Reshaping a nanobody against a Tenacibaculum Roadblock/LAMTOR2 protein

The starting design is a 124-residue nanobody that sits against the helices, loops and a strand of a Roadblock/LAMTOR2 domain-containing protein from Tenacibaculum. All structures and binding outcomes here are computed, and none has been checked by experiment.

Target sequence: MNLEELYVNTKSRALLLINKEGLIVESYSGTDGDYTNEFSAVTKVVINMLDSFFTEVLMIDPLDEIIIKTKIHHFFIKKCDAEHVLCVISDKGVNTSLINLSLKKYLKEVK

Starting nanobody: QVQLQESGGGLVQPGSSLRLSCAASGFLFSKNNMHWVRQAPGKGPEWVSSIKYDGSKKNYATSVKGRFSISRDNPSKTLYLQMNSLRPEDSAVYYCAAGGFAYGGLLLGLLGYRGQGTQVTVSS

This is the structural model for those sequences.
């Protein structure tokens, strides 16, 4: 499964692949949600801060994923590998179990 | 790997014009915002201008508004800065930067994504 297939299968509003420097290296989106650069930059900052908090301050586990729920959207942020982070933006009505299953399947095939 | 290379700087008289270019590679240029930042000797970096990934929105620092014009050519992966009516206070090393966004006069997510810079010197 490639990233375009993941975008279609999750029925997401947008899907972003972001490198460790916070740059978009691949993206798929509909006509709405034109904030991909703002999300990519904030995603880099948030992941770096939280990962450092869990590993360096709490000394427990590395960060794996972040789920952000706003009034009408869900944001799924998942580490793909050492170099990339995947951000999936969906409506609240979309089946979150389908998104989680599709992400697990995609990440298995990438690895 | 991300690479940014600025060019087009030089030594000019006040009132002159210069056009800076930035060649980009190693990332999806057409999906990332681009910026110009400048740094004068002994001062911190100063945001100059930003352009949205599709070219649809452009922003300028108050000090350059009306004199500078940012543009991009996505097919050639090149960013430009047209600088008109140059003043001695515009003298600096100019850097292009990729990704992130400007908020409240700050650039977020841009550290480490700049090229070597190109020197602009405006002197009578």
């Amino acid at each position: 499964m490639n990233l375009e297939e993941l975008y279609v299968n999750t029925k997401s509003r947008a899907l972003l692949l972001i490198n460790k420097e916070g740059l978009i290296v691949e993206s798929y989106s509909g006509t709405d949600g034109d904030y991909t650069n703002e999300f990519s930059a904030v995603t880099k900052v948030v992941i770096n801060m939280l990962d450092s908090f869990f590993t360096e301050v709490l000394m427990i586990d590395p960060l794996d994923e972040i789920i952000i729920k706003t009034k009408i959207h869900h944001f799924f942020i998942k580490k793909c590998d050492a170099e990339h982070v995947l951000c999936v933006i969906s409506d609240k009505g979309v089946n979150t179990s389908l998104i989680n299953l599709s992400l697990k399947k995609y990440l298995k095939e990438v690895k | 790997q991300v690479q940014l290379q600025e060019s087009g700087g030089g030594l000019v008289q006040p009132g002159s014009s210069l056009r800076l270019s930035c060649a980009a590679s190693g990332f999806l240029f057409s999906k990332n915002n681009m910026h110009w930042v400048r740094q004068a000797p002994g001062k911190g970096p100063e945001w100059v201008s930003s352009i949205k990934y599709d070219g649809s929105k452009k922003n300028y620092a108050t000090s350059v508004k009306g004199r500078f014009s940012i543009s991009r050519d996505n097919p050639s992966k090149t960013l430009y800065l047209q600088m008109n009516s140059l003043r001695p206070e515009d003298s600096a090393v100019y850097y292009c930067a990729a990704g992130g966004f400007a908020y409240g006069g700050l650039l977020l997510g841009l550290l480490g994504y700049r090229g070597q810079g190109t020197q602009v010197t405006v002197s009578s």

Numbering runs sequentially along each chain, without an antibody scheme. The binder's Val2, Phe27, Asn32 and Ala98 gather around target Leu23. In CDR1, Leu28 rests on target Val25, Asn32 hydrogen-bonds to the backbone of target Ile24, and the backbones of Lys31 and Asn33 bond to target Asn37. In CDR2, Lys52 and Tyr53 engage target Asp34. In CDR3, Phe101 lies against a target helix at Glu38, Ala41 and Val42, while Tyr113 meets target Glu21.

1. What happens on changing the binder's tyrosine 53 to histidine in CDR2 and leucine 110 to alanine in CDR3? Predicted binding is stronger, and this variant becomes the current lead. Position 53 gives up its hydrogen bond to target Asp34, but binder Lys52 gains one to that residue's backbone, and binder Lys31 settles against target Ile24. Position 110 has no lasting contact either way. The benefit may come through the neighbors, though neither substitution is isolated.

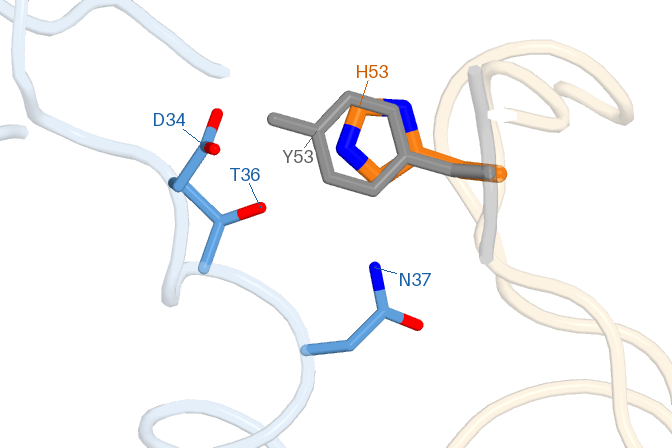
Tyrosine 53 to histidine, with the old side chain gray, the new one orange, and target Asp34, Thr36 and Asn37 blue. In every panel, a dashed line is a polar contact in that particular model; the description keeps to bonds found in a majority of the models.

2. How does CDR3 take phenylalanine 101 to valine, alanine 102 to glutamate and leucine 108 to tyrosine? The combination is computed to be favorable, and all three carry forward. Val101 touches target Asn37 and Glu38, where the ring touched Glu38 and Ala41. Position 102 still lacks a steady partner, and 108 still only grazes target Ala41. A compact side chain may suit this helix, but the credit belongs to the set.

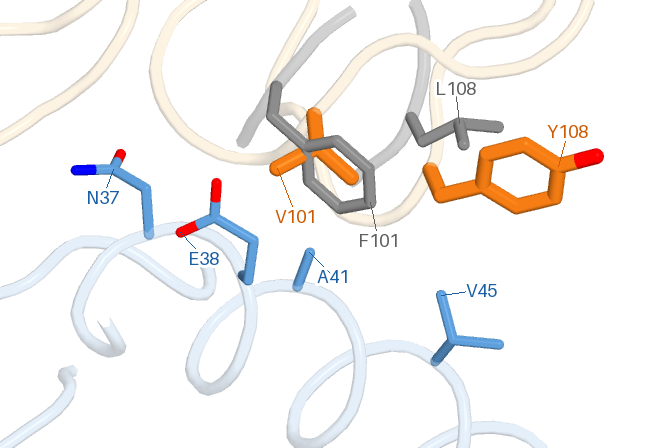
Phenylalanine 101 to valine and leucine 108 to tyrosine, near target Asn37, Glu38, Ala41 and Val45.

3. What about glycine 99 to glutamate, also in CDR3? Predicted binding is far weaker. The glycine skims target Leu23 and Asn37, whereas the variant cannot be placed reliably. There may be no room here for a long, charged side chain.

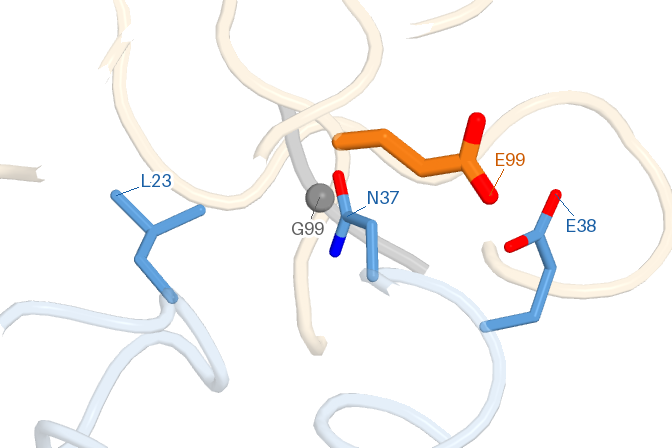
Glycine 99 to glutamate, beside target Leu23, Asn37 and Glu38.

4. How does CDR1 respond to asparagine 32 to threonine with asparagine 33 to glutamate? The pair is computed to be highly unfavorable. These asparagines hold target Leu23, Ile24 and Asn37, and without them no dependable arrangement emerges. Either substitution could be responsible.

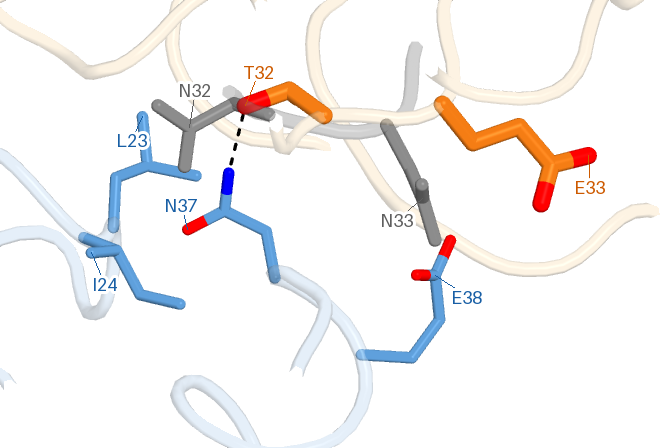
Asparagine 32 to threonine and asparagine 33 to glutamate, with target Leu23, Ile24, Asn37 and Glu38.

5. What does leucine 111 to lysine do in CDR3? It makes predicted binding weaker. Lysine keeps the contact with target Glu21 and adds a salt bridge, but binder Arg114 loses its own bridge there, binder Val2 leaves Glu21, and binder Val101 leaves target Asn37. The new charge pair seems merely to replace an existing one.

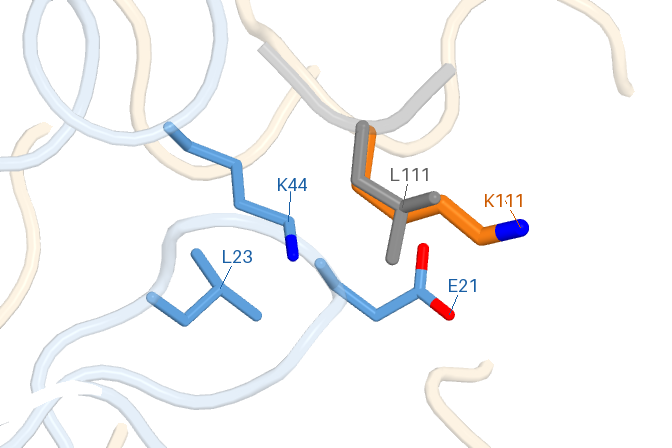
Leucine 111 to lysine, near target Glu21, Leu23 and Lys44.

6. And the opposite charge, leucine 111 to glutamate? Predicted binding is essentially unchanged, and the current lead keeps leucine. Position 111 lets go of target Glu21, and binder Arg114 again loses its salt bridge. That loss alone therefore cannot account for the lysine result, and the contacts leave the difference unexplained.

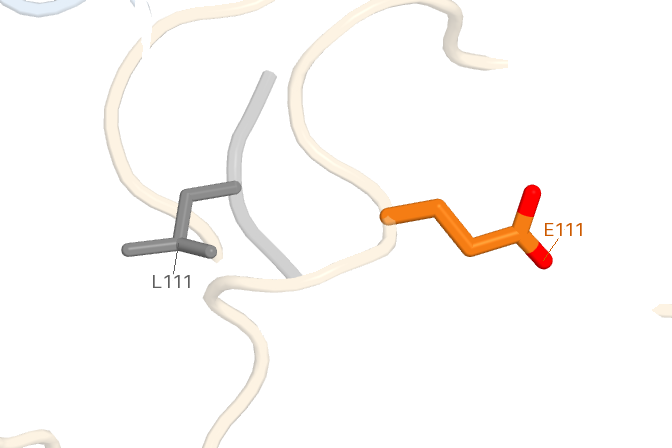
Leucine 111 to glutamate, with the old binder laid onto the new pose and no target residue near enough to draw.

7. What follows from asparagine 32 to valine with valine 101 to arginine? Predicted binding is much weaker, and no trustworthy pose is found. Valine's side chain cannot hydrogen-bond to target Ile24, and arginine may crowd the helix despite the nearby negative charge of target Glu38. The two effects cannot be separated.

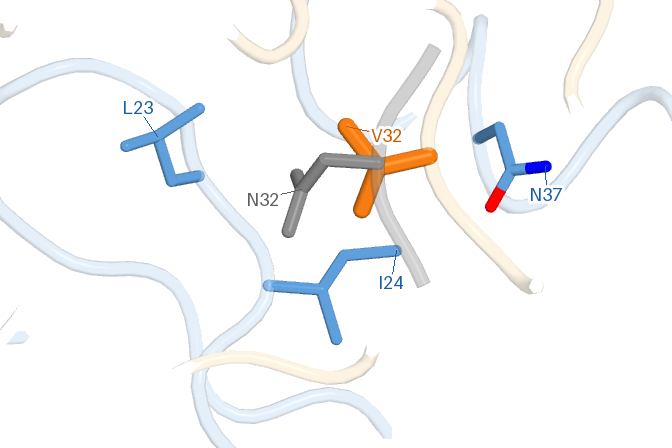
Asparagine 32 to valine, beside target Leu23, Ile24 and Asn37.

8. How does leucine 28 to threonine fare in CDR1? It is computed to be favorable and joins the current lead. Both side chains only brush target Ile24 and Val25. Elsewhere, however, binder Lys31 gains a hydrogen bond to target Ser27, and the backbone of binder Gly109 gains one to target Lys44. The smaller, polar residue may let the nanobody seat itself differently.

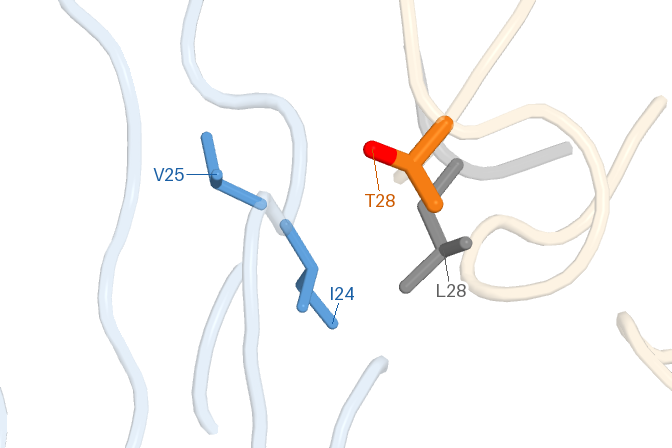
Leucine 28 to threonine, next to target Ile24 and Val25.

9. What comes of glycine 100 to glutamate in CDR3? Predicted binding is far weaker. Glycine lies lightly against target Asn37 and Ala41, while the variant has no convincing placement. Added bulk by the helix, or repulsion from target Glu38, is a plausible cause.

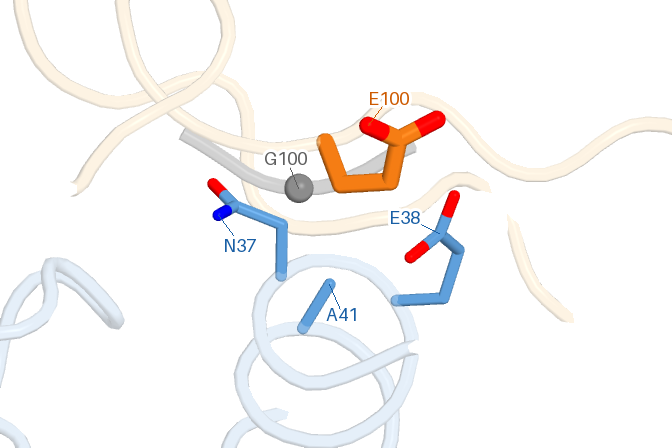
Glycine 100 to glutamate, near target Asn37, Glu38 and Ala41.

10. What if we change lysine 31 to phenylalanine and alanine 98 to phenylalanine? This is computed to be strongly unfavorable, and the pose becomes uncertain. A ring at 31 cannot supply lysine's hydrogen bond to target Ser27. At 98, where alanine just reaches target Leu23, a ring may be too large.

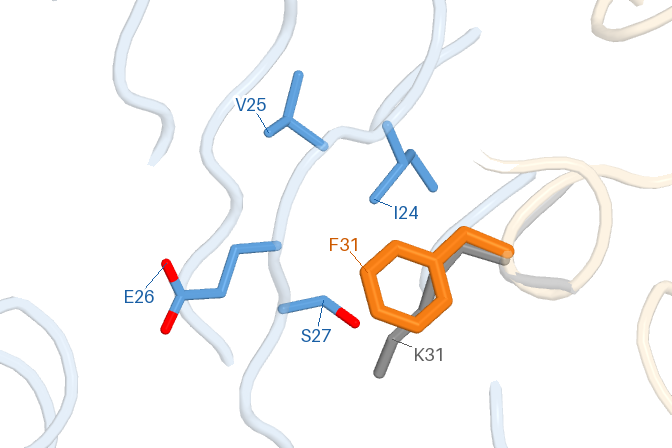
Lysine 31 to phenylalanine, with the variant laid onto the earlier pose beside target Ile24, Val25, Glu26 and Ser27.

11. How does glycine 100 to glutamate behave alongside leucine 111 to isoleucine? Predicted binding is much weaker, with no reliable complex to inspect. Leucine had touched target Glu21, but isoleucine's effect is hidden, since glutamate at 100 produces this outcome by itself.

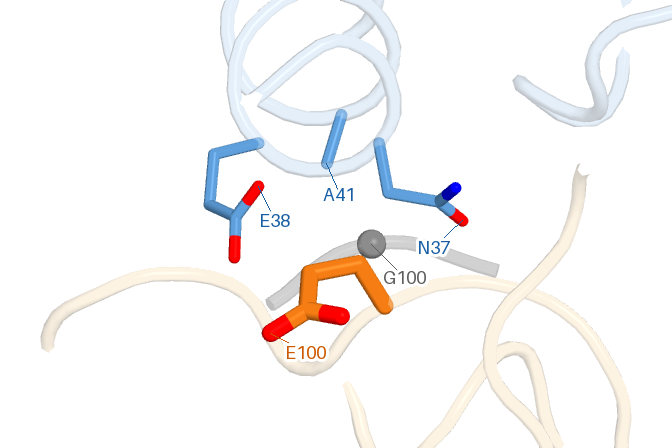
Glycine 100 to glutamate, shown with target Asn37, Glu38 and Ala41.

12. What of threonine 28 to leucine, asparagine 32 to threonine and, in CDR2, lysine 57 to glutamate? Together they are computed to be very unfavorable. Leu28 lies along target Ile24, Val25 and Glu26 and forms a backbone hydrogen bond with Ile24. Yet position 32 loses its hold on Ile24, and binder Lys31 and Lys52 lose their bonds to target Ser27 and Asp34. Position 57 has no steady contact. The new packing apparently cannot repay these losses.

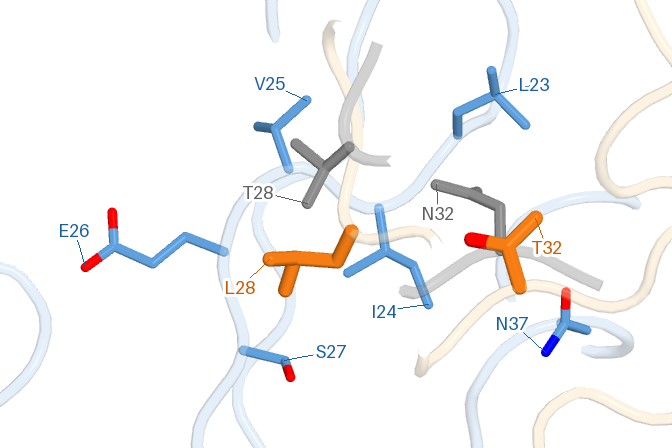
Threonine 28 to leucine and asparagine 32 to threonine, along target Leu23 through Ser27 and Asn37.

13. Where do asparagine 32 to glutamine, histidine 53 to threonine and valine 101 to threonine take us? To weaker predicted binding. Glutamine preserves the bond to target Ile24, and Thr101 adds one to target Glu38. However, Thr53 drops the packing and hydrogen bond that histidine makes with target Asp34 in the current lead, and binder Gly109 releases target Lys44. Those losses may outweigh the gains.

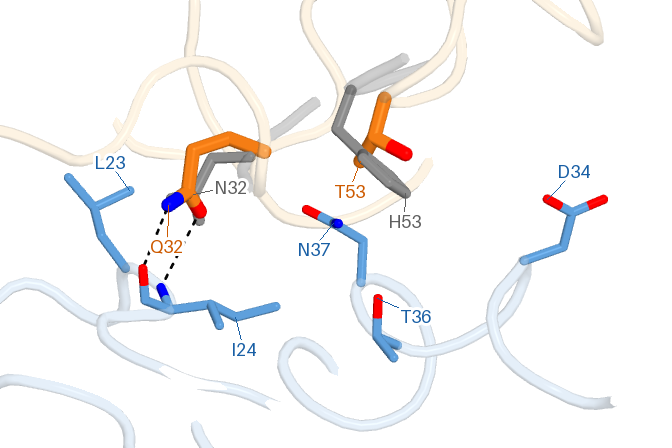
Asparagine 32 to glutamine and histidine 53 to threonine, with target Leu23, Ile24, Asp34, Thr36 and Asn37.

14. How does CDR3 handle glycine 109 to proline with leucine 111 to tyrosine? The pair is computed to be unfavorable. The backbone bond from 109 to target Lys44 disappears, perhaps because proline restricts the loop's shape. Tyr111 finds no steady partner, and binder Arg114 loses its bridge to target Glu21.

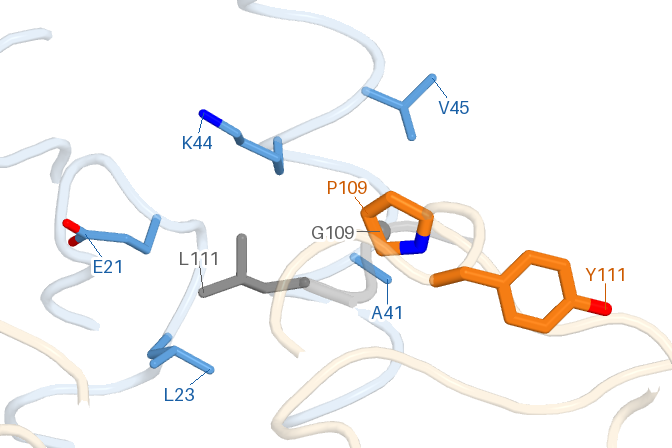
Glycine 109 to proline and leucine 111 to tyrosine, near target Glu21, Leu23, Ala41, Lys44 and Val45.

15. What results from asparagine 32 to glutamine, asparagine 33 to serine and lysine 52 to alanine? Predicted binding is far weaker, and the nanobody has no clear position. Glutamine kept the contacts of position 32 in variant 13, so suspicion falls on shortening the residues that bond to target Asn37 and Asp34, though this is unproven.

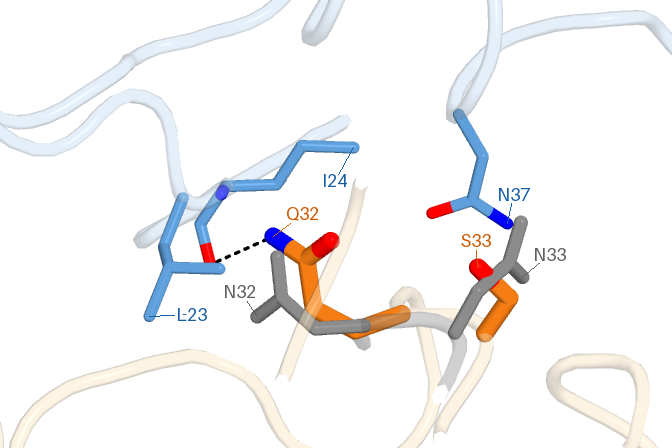
Asparagine 32 to glutamine and asparagine 33 to serine, beside target Leu23, Ile24 and Asn37.

16. What if two starting residues return, through threonine 28 to leucine and valine 101 to phenylalanine? Predicted binding is weaker. The ring spreads over target Glu38, Ala41 and Val42, but the hydrogen bonds to target Ser27 and Lys44 vanish. Both arrived with binder Thr28, so its removal may explain part of the decline.

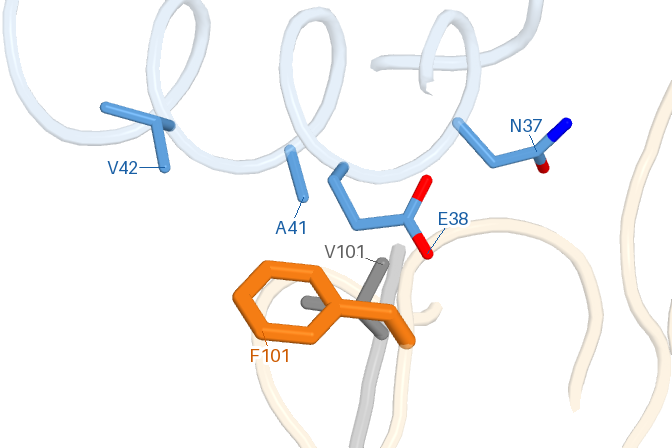
Valine 101 to phenylalanine, against target Asn37, Glu38, Ala41 and Val42.

17. How about asparagine 32 to isoleucine with histidine 53 to arginine? This variant is computed to be highly unfavorable and yields no credible pose. Arginine could in principle pair with target Asp34, but isoleucine lacks the amide that bonds to target Ile24. That loss is a likely contributor, although it is not isolated.

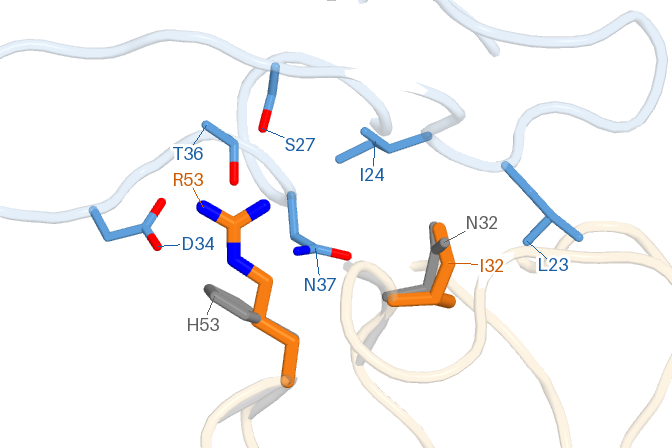
Histidine 53 to arginine and asparagine 32 to isoleucine, laid onto the earlier pose near target Leu23, Ile24, Asp34 and Asn37.

18. What does threonine 28 to isoleucine do? Predicted binding is weaker, even though isoleucine rests more fully on target Val25. The contacts do not explain this. Both residues branch close to the backbone, so threonine's advantage may lie in its size or polarity.

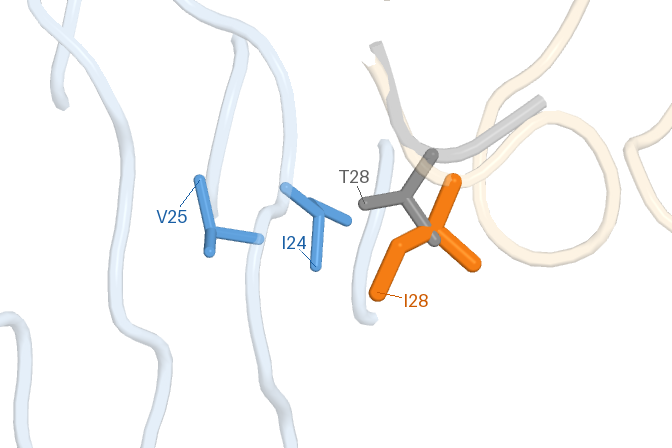
Threonine 28 to isoleucine, beside target Ile24 and Val25.

19. And valine 101 to serine? The substitution is computed to be unfavorable. Serine gains a hydrogen bond to target Glu38 but no longer sits against target Asn37, and binder Val2 leaves target Glu21. Valine's nonpolar fit may be worth more than a bond that must compete with water.

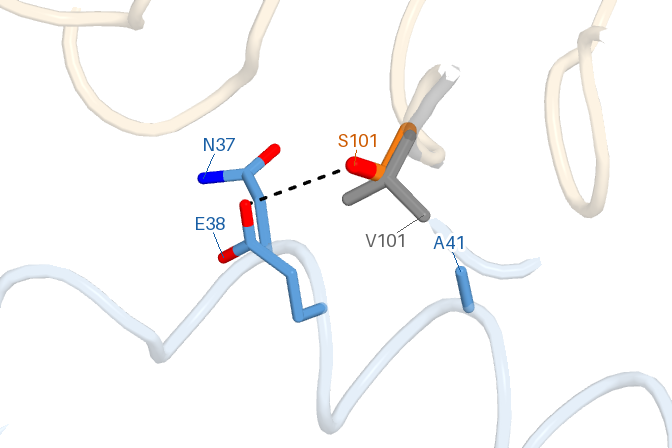
Valine 101 to serine, near target Asn37, Glu38 and Ala41.

The best design overall is variant 8, which carries leucine 28 to threonine, tyrosine 53 to histidine, phenylalanine 101 to valine, alanine 102 to glutamate, leucine 108 to tyrosine and leucine 110 to alanine. Its predicted binding is far stronger than the starting design's, and its interface is modelled with moderate confidence.

Final nanobody: QVQLQESGGGLVQPGSSLRLSCAASGFTFSKNNMHWVRQAPGKGPEWVSSIKHDGSKKNYATSVKGRFSISRDNPSKTLYLQMNSLRPEDSAVYYCAAGGVEYGGLLYGALGYRGQGTQVTVSS

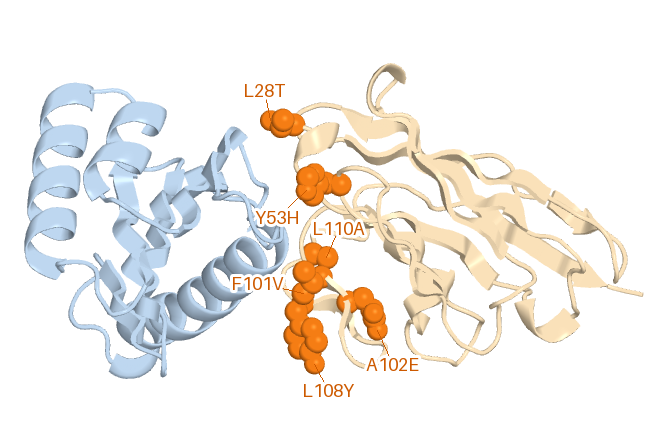
The final complex, with the target pale blue, the binder pale orange, and side chains that differ from the start as orange spheres.

So what does this target want? The predictions favor nonpolar cover for target Leu23, from binder Val2 and Phe27, beside a network of hydrogen bonds. Binder Lys31 reaches target Ser27, the amides of binder Asn32 and Asn33 hold target Ile24 and Asn37, and binder Lys52 and His53 engage target Asp34. These polar residues were only ever changed in combinations, so their individual worth is uncertain. The predictions also favor a small, polar threonine at binder position 28, a compact valine at 101, and a backbone at 109 and 110 that can reach target Lys44.

They argue against glutamate in place of binder Gly99 or Gly100, larger hydrophobic residues at 28, serine at 101, lysine at 111, and combinations that remove the amide at 32. A new salt bridge, hydrogen bond or patch of packing can accompany weaker predicted binding, so each substitution is best judged by what happens across the whole interface.